Student: How does an antibody grip a mostly helical surface where charged side chains, many of them acidic, lie among small hydrophobic patches? The target is bacterial L-rhamnose mutarotase.

Target sequence: MKQAFVMQLKPGCEAQYRQRHDEIWPDLVVLLKDYGIADYHIYLQPQTLQLFAHCSVPDNFDGAALKQEAVMQRWWHSMSPLMATLPGSHEPLSIPLQPMFCLE

Starting antibody Fv: VH: EVQLLESGPGLVKPSQTLSLTCTVSGGSISSSSLAWSWIRQHPGKGLEWIGYITFSGNTLYNPSLKSRVAMSVDTSKNQFSLTLSSVTAADTAVYYCARLNRKTDTFDIWGQGTLVTVSS VL: DIQMTQSPSSLSASVGDRVTIACRASQSILNWVNWYQQKPGKAPKLLIYAAKKLQSGVPSRFSGSGSGTDFTLTISSVRPEDFATYFCQQSFSSPYTFGQGTKVDIK

Tutor: Polar groups give up water when buried, so they need new partners. What each substitution does is inferred from how a structure-predicting model rates the interface, so structures and outcomes alike are computed, not measured. HC and LC mark the antibody's heavy and light chains, each numbered sequentially, and unprefixed residues are the target's. The parent sequence is the best design so far.

Student: What does HC R102Y do in CDR-H3?

Tutor: The arginine rests against L31, forms a salt bridge with D34 and shares a backbone hydrogen bond with A70. Predicted affinity falls sharply with tyrosine. No reliable binding arrangement emerges, perhaps because a neutral ring cannot replace the charge pair.

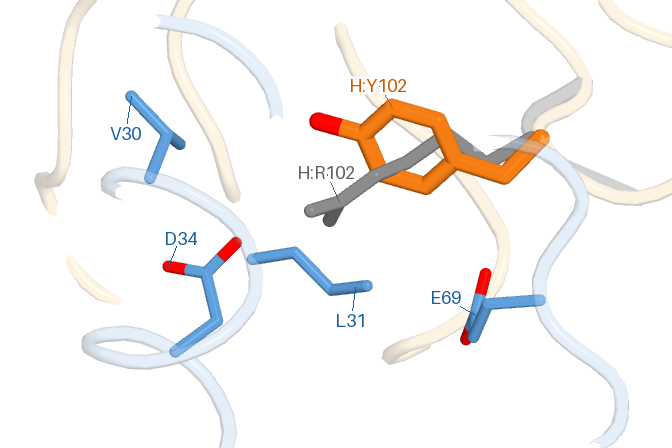
HC R102Y overlaid on the parent's pose near target V30, L31, D34 and E69, with the old side chain gray, the new one orange and target residues blue. Here and below, any dashes link polar atoms that lie close in one sampled model; the text counts only contacts that most of the models share.

Student: And HC S33R, in CDR-H1?

Tutor: The serine only grazes E69. Predicted affinity holds about level, so the parent sequence stays. Both the new arginine and HC R102 gain salt bridges to E69, and HC S56 hydrogen-bonds to D34, but the cost of shedding water may offset these gains.

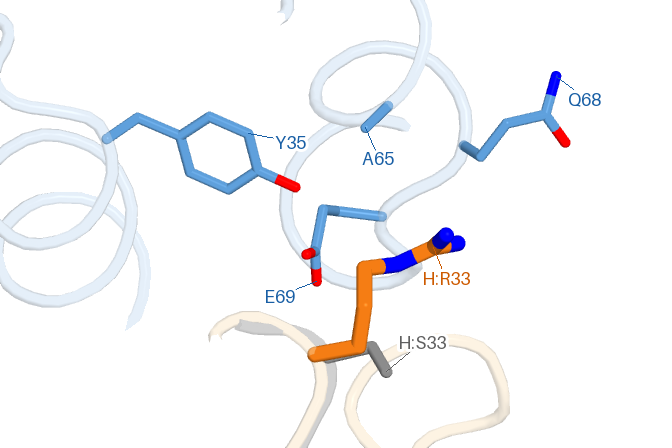
HC S33R near target Y35, A65, Q68 and E69.

Student: What about HC N58R, in CDR-H2?

Tutor: The asparagine hydrogen-bonds to D34, and replacing it is expected to hurt. The modelled complex becomes uncertain. Despite its complementary charge, arginine may be too long for this spot.

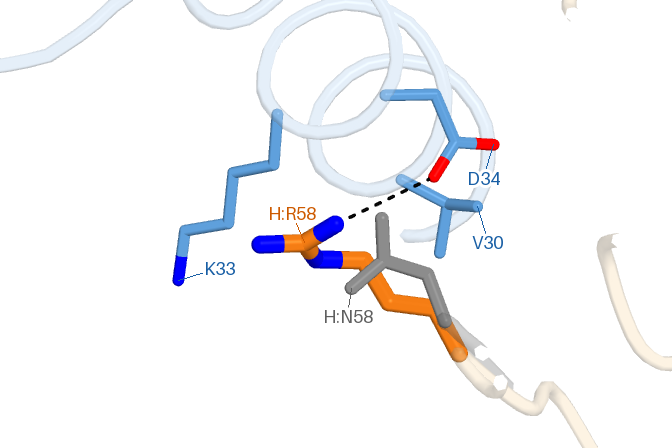
HC N58R near target V30, K33 and D34.

Student: How does HC R102G fare?

Tutor: It removes the side chain that meets L31 and D34, and is predicted to impair binding severely. The antibody has no dependable placement. Glycine could in principle keep the backbone bond to A70, which suggests that the side chain matters, though added flexibility may contribute.

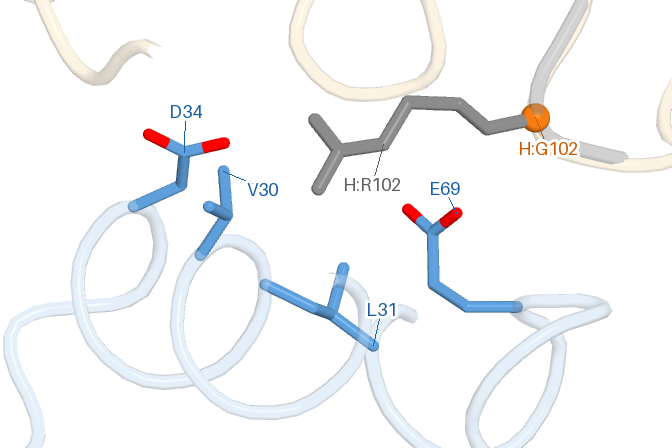
HC R102G overlaid on the parent's pose near target V30, L31, D34 and E69.

Student: What happens with HC T54S, in CDR-H2?

Tutor: The threonine presses against D34 and hydrogen-bonds to it. Serine is predicted to improve binding and enters the parent sequence. It keeps the hydrogen bond, while HC S56 adds another to D34. Dropping the methyl group may let the loop settle around the carboxylate.

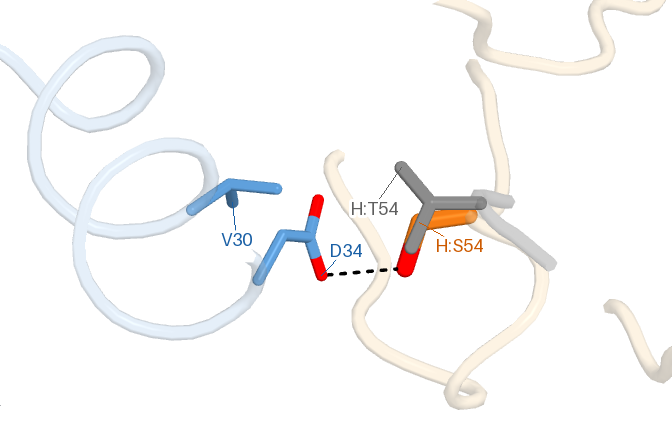
HC T54S beside target V30 and D34.

Student: And HC R102F?

Tutor: In this parent, the arginine still contacts L31, D34 and A70. Phenylalanine is expected to hurt badly, and its contacts cannot be assigned with confidence. A hydrophobic ring might suit L31, but it offers D34 no charged partner.

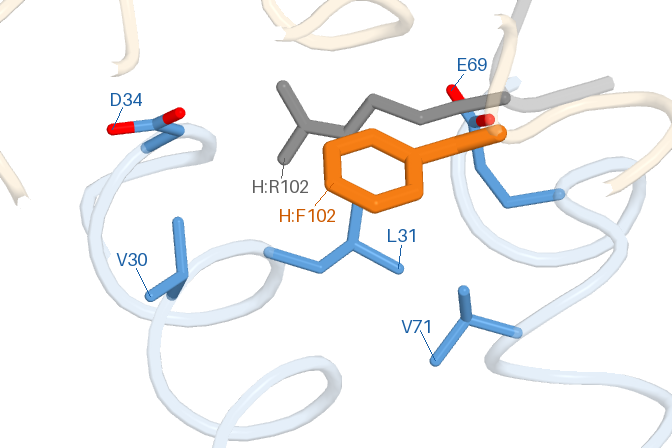
HC R102F near target V30, L31, D34, E69 and V71.

Student: What comes of HC K103R, in CDR-H3?

Tutor: The lysine just brushes A65, Q68, E69 and A70. Predicted affinity rises, and the substitution is carried forward. Arginine lies along Q68 and E69, hydrogen-bonding to the first and forming a salt bridge with the second, although HC S56 loses its bond to D34. The charge is unchanged, so the gain probably reflects the reach and shape of the guanidinium group.

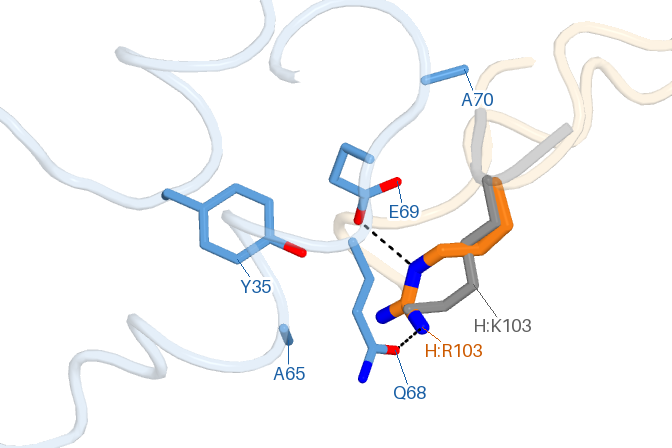
HC K103R near target Y35, A65, Q68, E69 and A70.

Student: How about HC R102I?

Tutor: The arginine spans L31 and D34, with its backbone bonded to A70. Isoleucine is predicted to impair binding greatly, leaving no trustworthy model of the complex. A short, branched hydrocarbon presumably cannot satisfy D34.

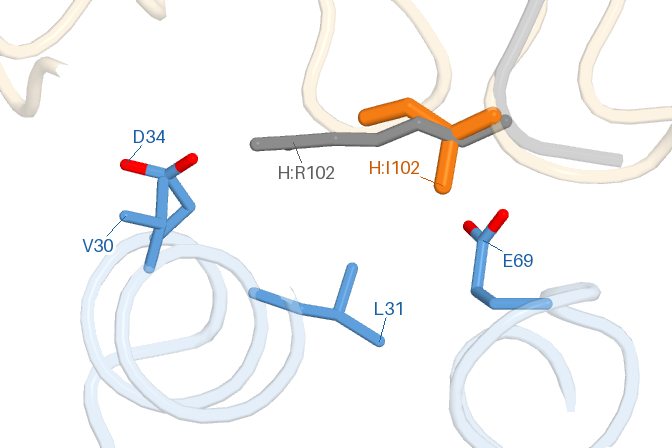
HC R102I overlaid on the parent's pose near target V30, L31, D34 and E69.

Student: What does HC R103Y change?

Tutor: This arginine has the hydrogen bond to Q68 and the salt bridge to E69. Predicted affinity falls steeply. Tyrosine still lies against both residues but makes neither polar link. HC R102 gains a salt bridge to E69 and leaves L31, while HC S32 loses touch with Y35. Packing alone seems insufficient here.

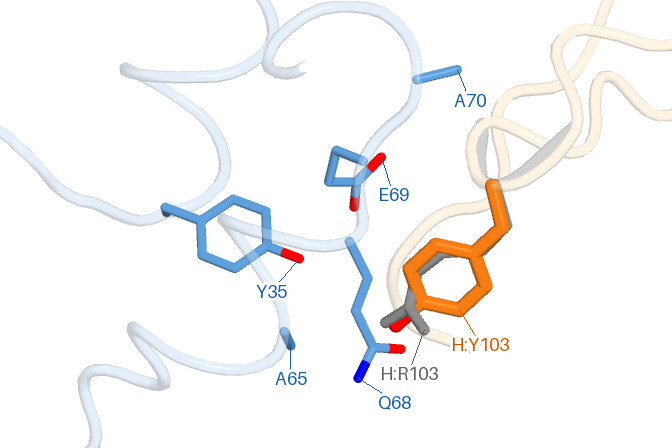
HC R103Y near target Y35, A65, Q68, E69 and A70.

Student: And the design with HC D105H, in CDR-H3?

Tutor: The aspartate sits against A70 and forms a salt bridge with R74. Histidine is expected to help, and this design becomes the parent sequence. The new side chain hydrogen-bonds to D27, HC Y52 settles against D27, and HC R103 gains a backbone hydrogen bond with E69, while LC S94 loses its bond to D27. Removing a negative charge near D27 and giving it a partner may outweigh the lost salt bridge.

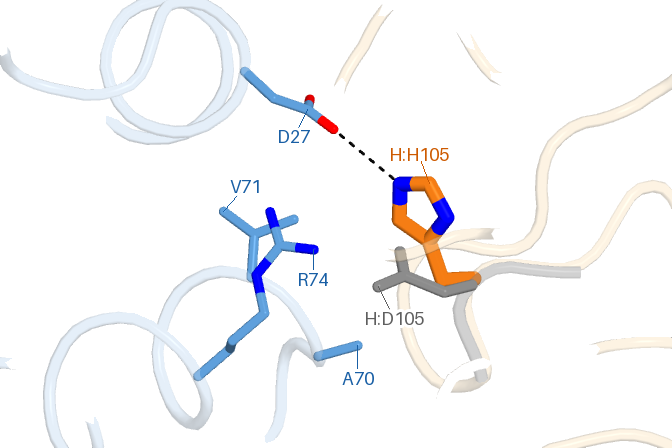
HC D105H near target D27, A70, V71 and R74.

Student: What follows from HC H105E?

Tutor: It replaces the histidine bonded to D27 and is predicted to impair binding. Glutamate puts its negative charge close to D27, making repulsion the likely cause. HC Y52 no longer rests on D27, though LC S94 regains its bond there.

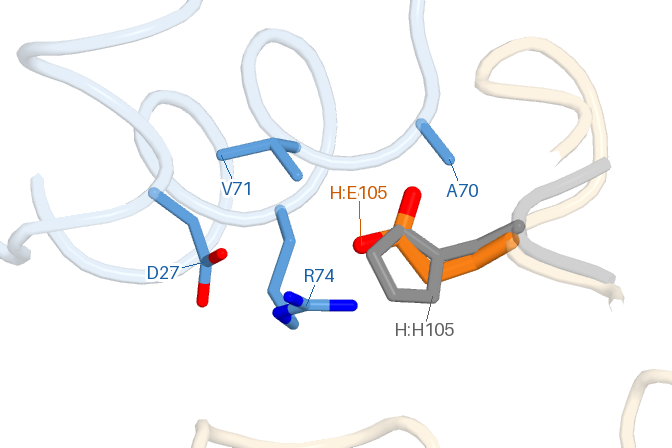
HC H105E near target D27, A70, V71 and R74.

Student: How does HC R102Y behave in the current parent sequence?

Tutor: The arginine retains its contacts with L31, D34 and A70, and tyrosine is again expected to hurt greatly. The binding geometry is unresolved. The accepted substitutions apparently do not relieve the dependence on this arginine.

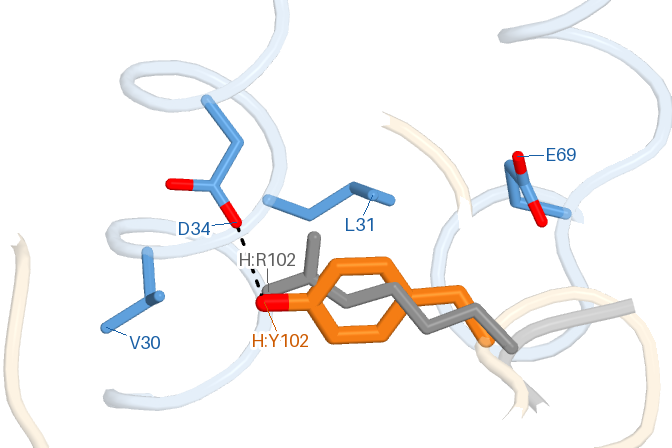
HC R102Y near target V30, L31, D34 and E69.

Student: What about HC S32V, in CDR-H1?

Tutor: The serine hydrogen-bonds to the backbone of D34 and touches Y35. With valine, predicted affinity rises, so it joins the parent sequence. It nestles against both D34 and Y35, suggesting that nonpolar contact is worth more here than the hydrogen bond. Nearby, HC S33 gains a hydrogen bond to E69, and HC R103 trades its backbone bond with E69 for packing.

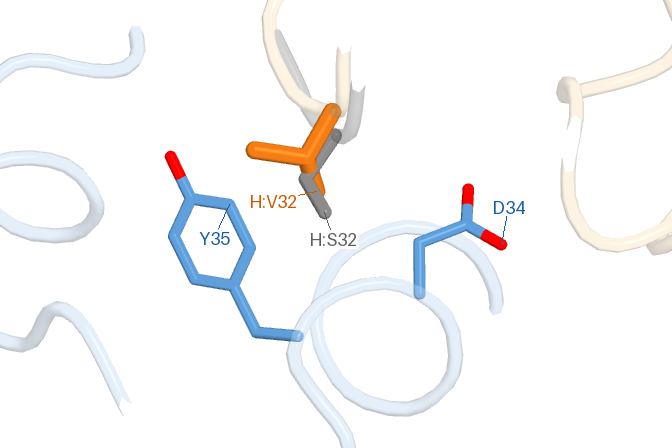
HC S32V beside target D34 and Y35.

Student: And LC F92N, in CDR-L3?

Tutor: In this parent, the phenylalanine has no consistent contact with the target. Predicted affinity is essentially unchanged, and the substitution is not kept. Asparagine only skims R74, so neither residue seems to contribute much.

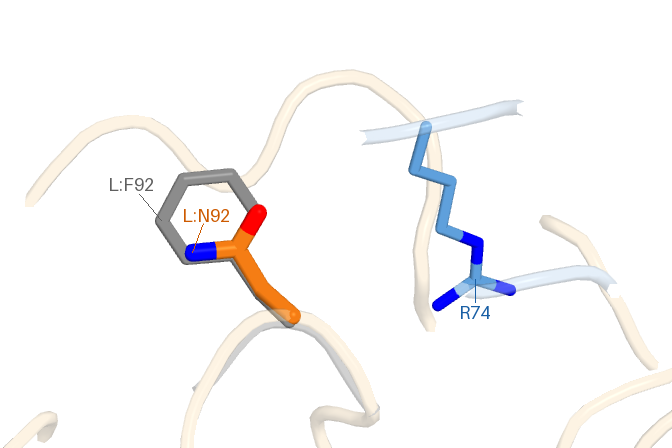
LC F92N beside target R74.

Student: What does HC S56K do in CDR-H2?

Tutor: The serine now makes only glancing contact with D34. Lysine is expected neither to help nor to hurt, and the parent sequence stands. It leans on D34 and hydrogen-bonds to that residue's backbone, but HC V32 loses its own contact with D34, so the effects may cancel.

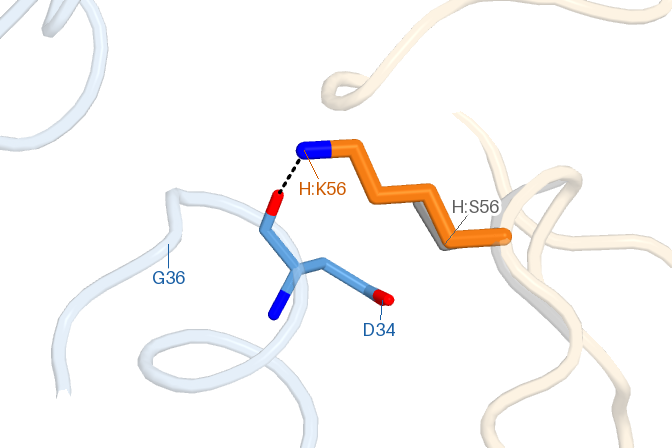
HC S56K beside target D34 and G36.

Student: How does HC H105D turn out?

Tutor: Here the histidine bonds to D27 and rests against R74. Restoring aspartate is predicted to impair binding. The R74 salt bridge and A70 contact return, LC W32 meets A70, LC F92 meets R74, and LC S94 bonds to D27. Yet D27 loses the histidine and the packing of HC Y52, which appear to matter more.

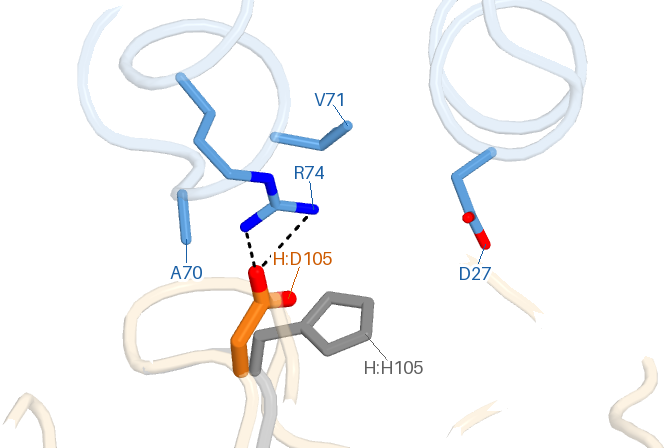
HC H105D near target D27, A70, V71 and R74.

Student: And HC R102Q?

Tutor: The arginine touches L31, pairs with D34 and bonds to the A70 backbone. Predicted affinity falls a long way. Glutamine keeps only the backbone bond, and D27 loses both the HC Y52 packing and the HC H105 hydrogen bond. Polarity without arginine's charge and length seems inadequate.

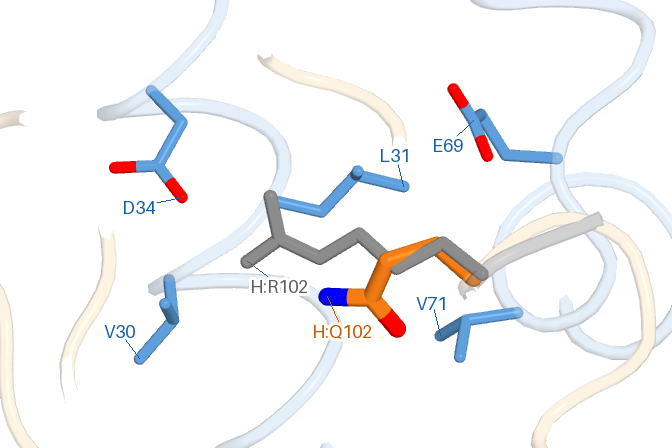
HC R102Q near target V30, L31, D34, E69 and V71.

Student: Which design is best overall?

Tutor: The one carrying HC S32V, HC T54S, HC K103R and HC D105H. Its predicted affinity is far above that of the start, and its interface is modelled with confidence.

Its sequence is: VH: EVQLLESGPGLVKPSQTLSLTCTVSGGSISSVSLAWSWIRQHPGKGLEWIGYISFSGNTLYNPSLKSRVAMSVDTSKNQFSLTLSSVTAADTAVYYCARLNRRTHTFDIWGQGTLVTVSS VL: DIQMTQSPSSLSASVGDRVTIACRASQSILNWVNWYQQKPGKAPKLLIYAAKKLQSGVPSRFSGSGSGTDFTLTISSVRPEDFATYFCQQSFSSPYTFGQGTKVDIK

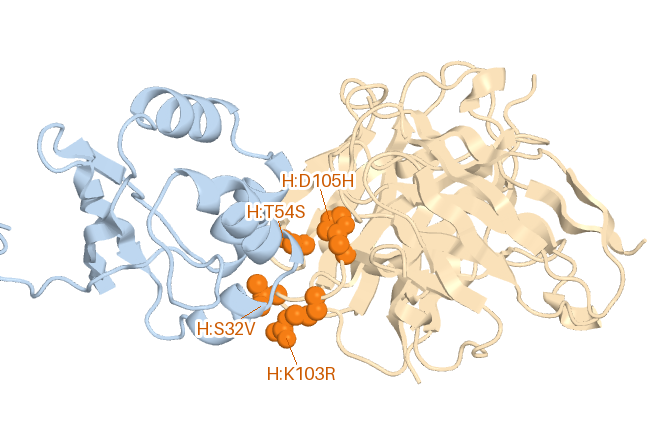
The final complex, with the target pale blue, the antibody pale orange and side chains that differ from the start as orange spheres.

Student: So what does this target want from a binder?

Tutor: The predictions favor well-fitted partners for its acidic residues. Foremost is HC R102, reaching L31 and D34, where every replacement tried is very costly. They also favor arginine at HC 103 for Q68 and E69, histidine at HC 105 for D27, compact hydrogen bonders at HC 54 and HC 58 for D34, and a small hydrophobe at HC 32 against Y35. HC Y52, HC L60 and LC Y96 cover the patch around D27, while LC W32 and LC S91 hold R74, though no substitution tests these.

They disfavor acids at HC 105, tyrosine at HC 103 and arginine at HC 58, and extra positive charge at HC 33 or HC 56 brings no clear gain. On this surface, positive charge is expected to help only where the side chain also fits.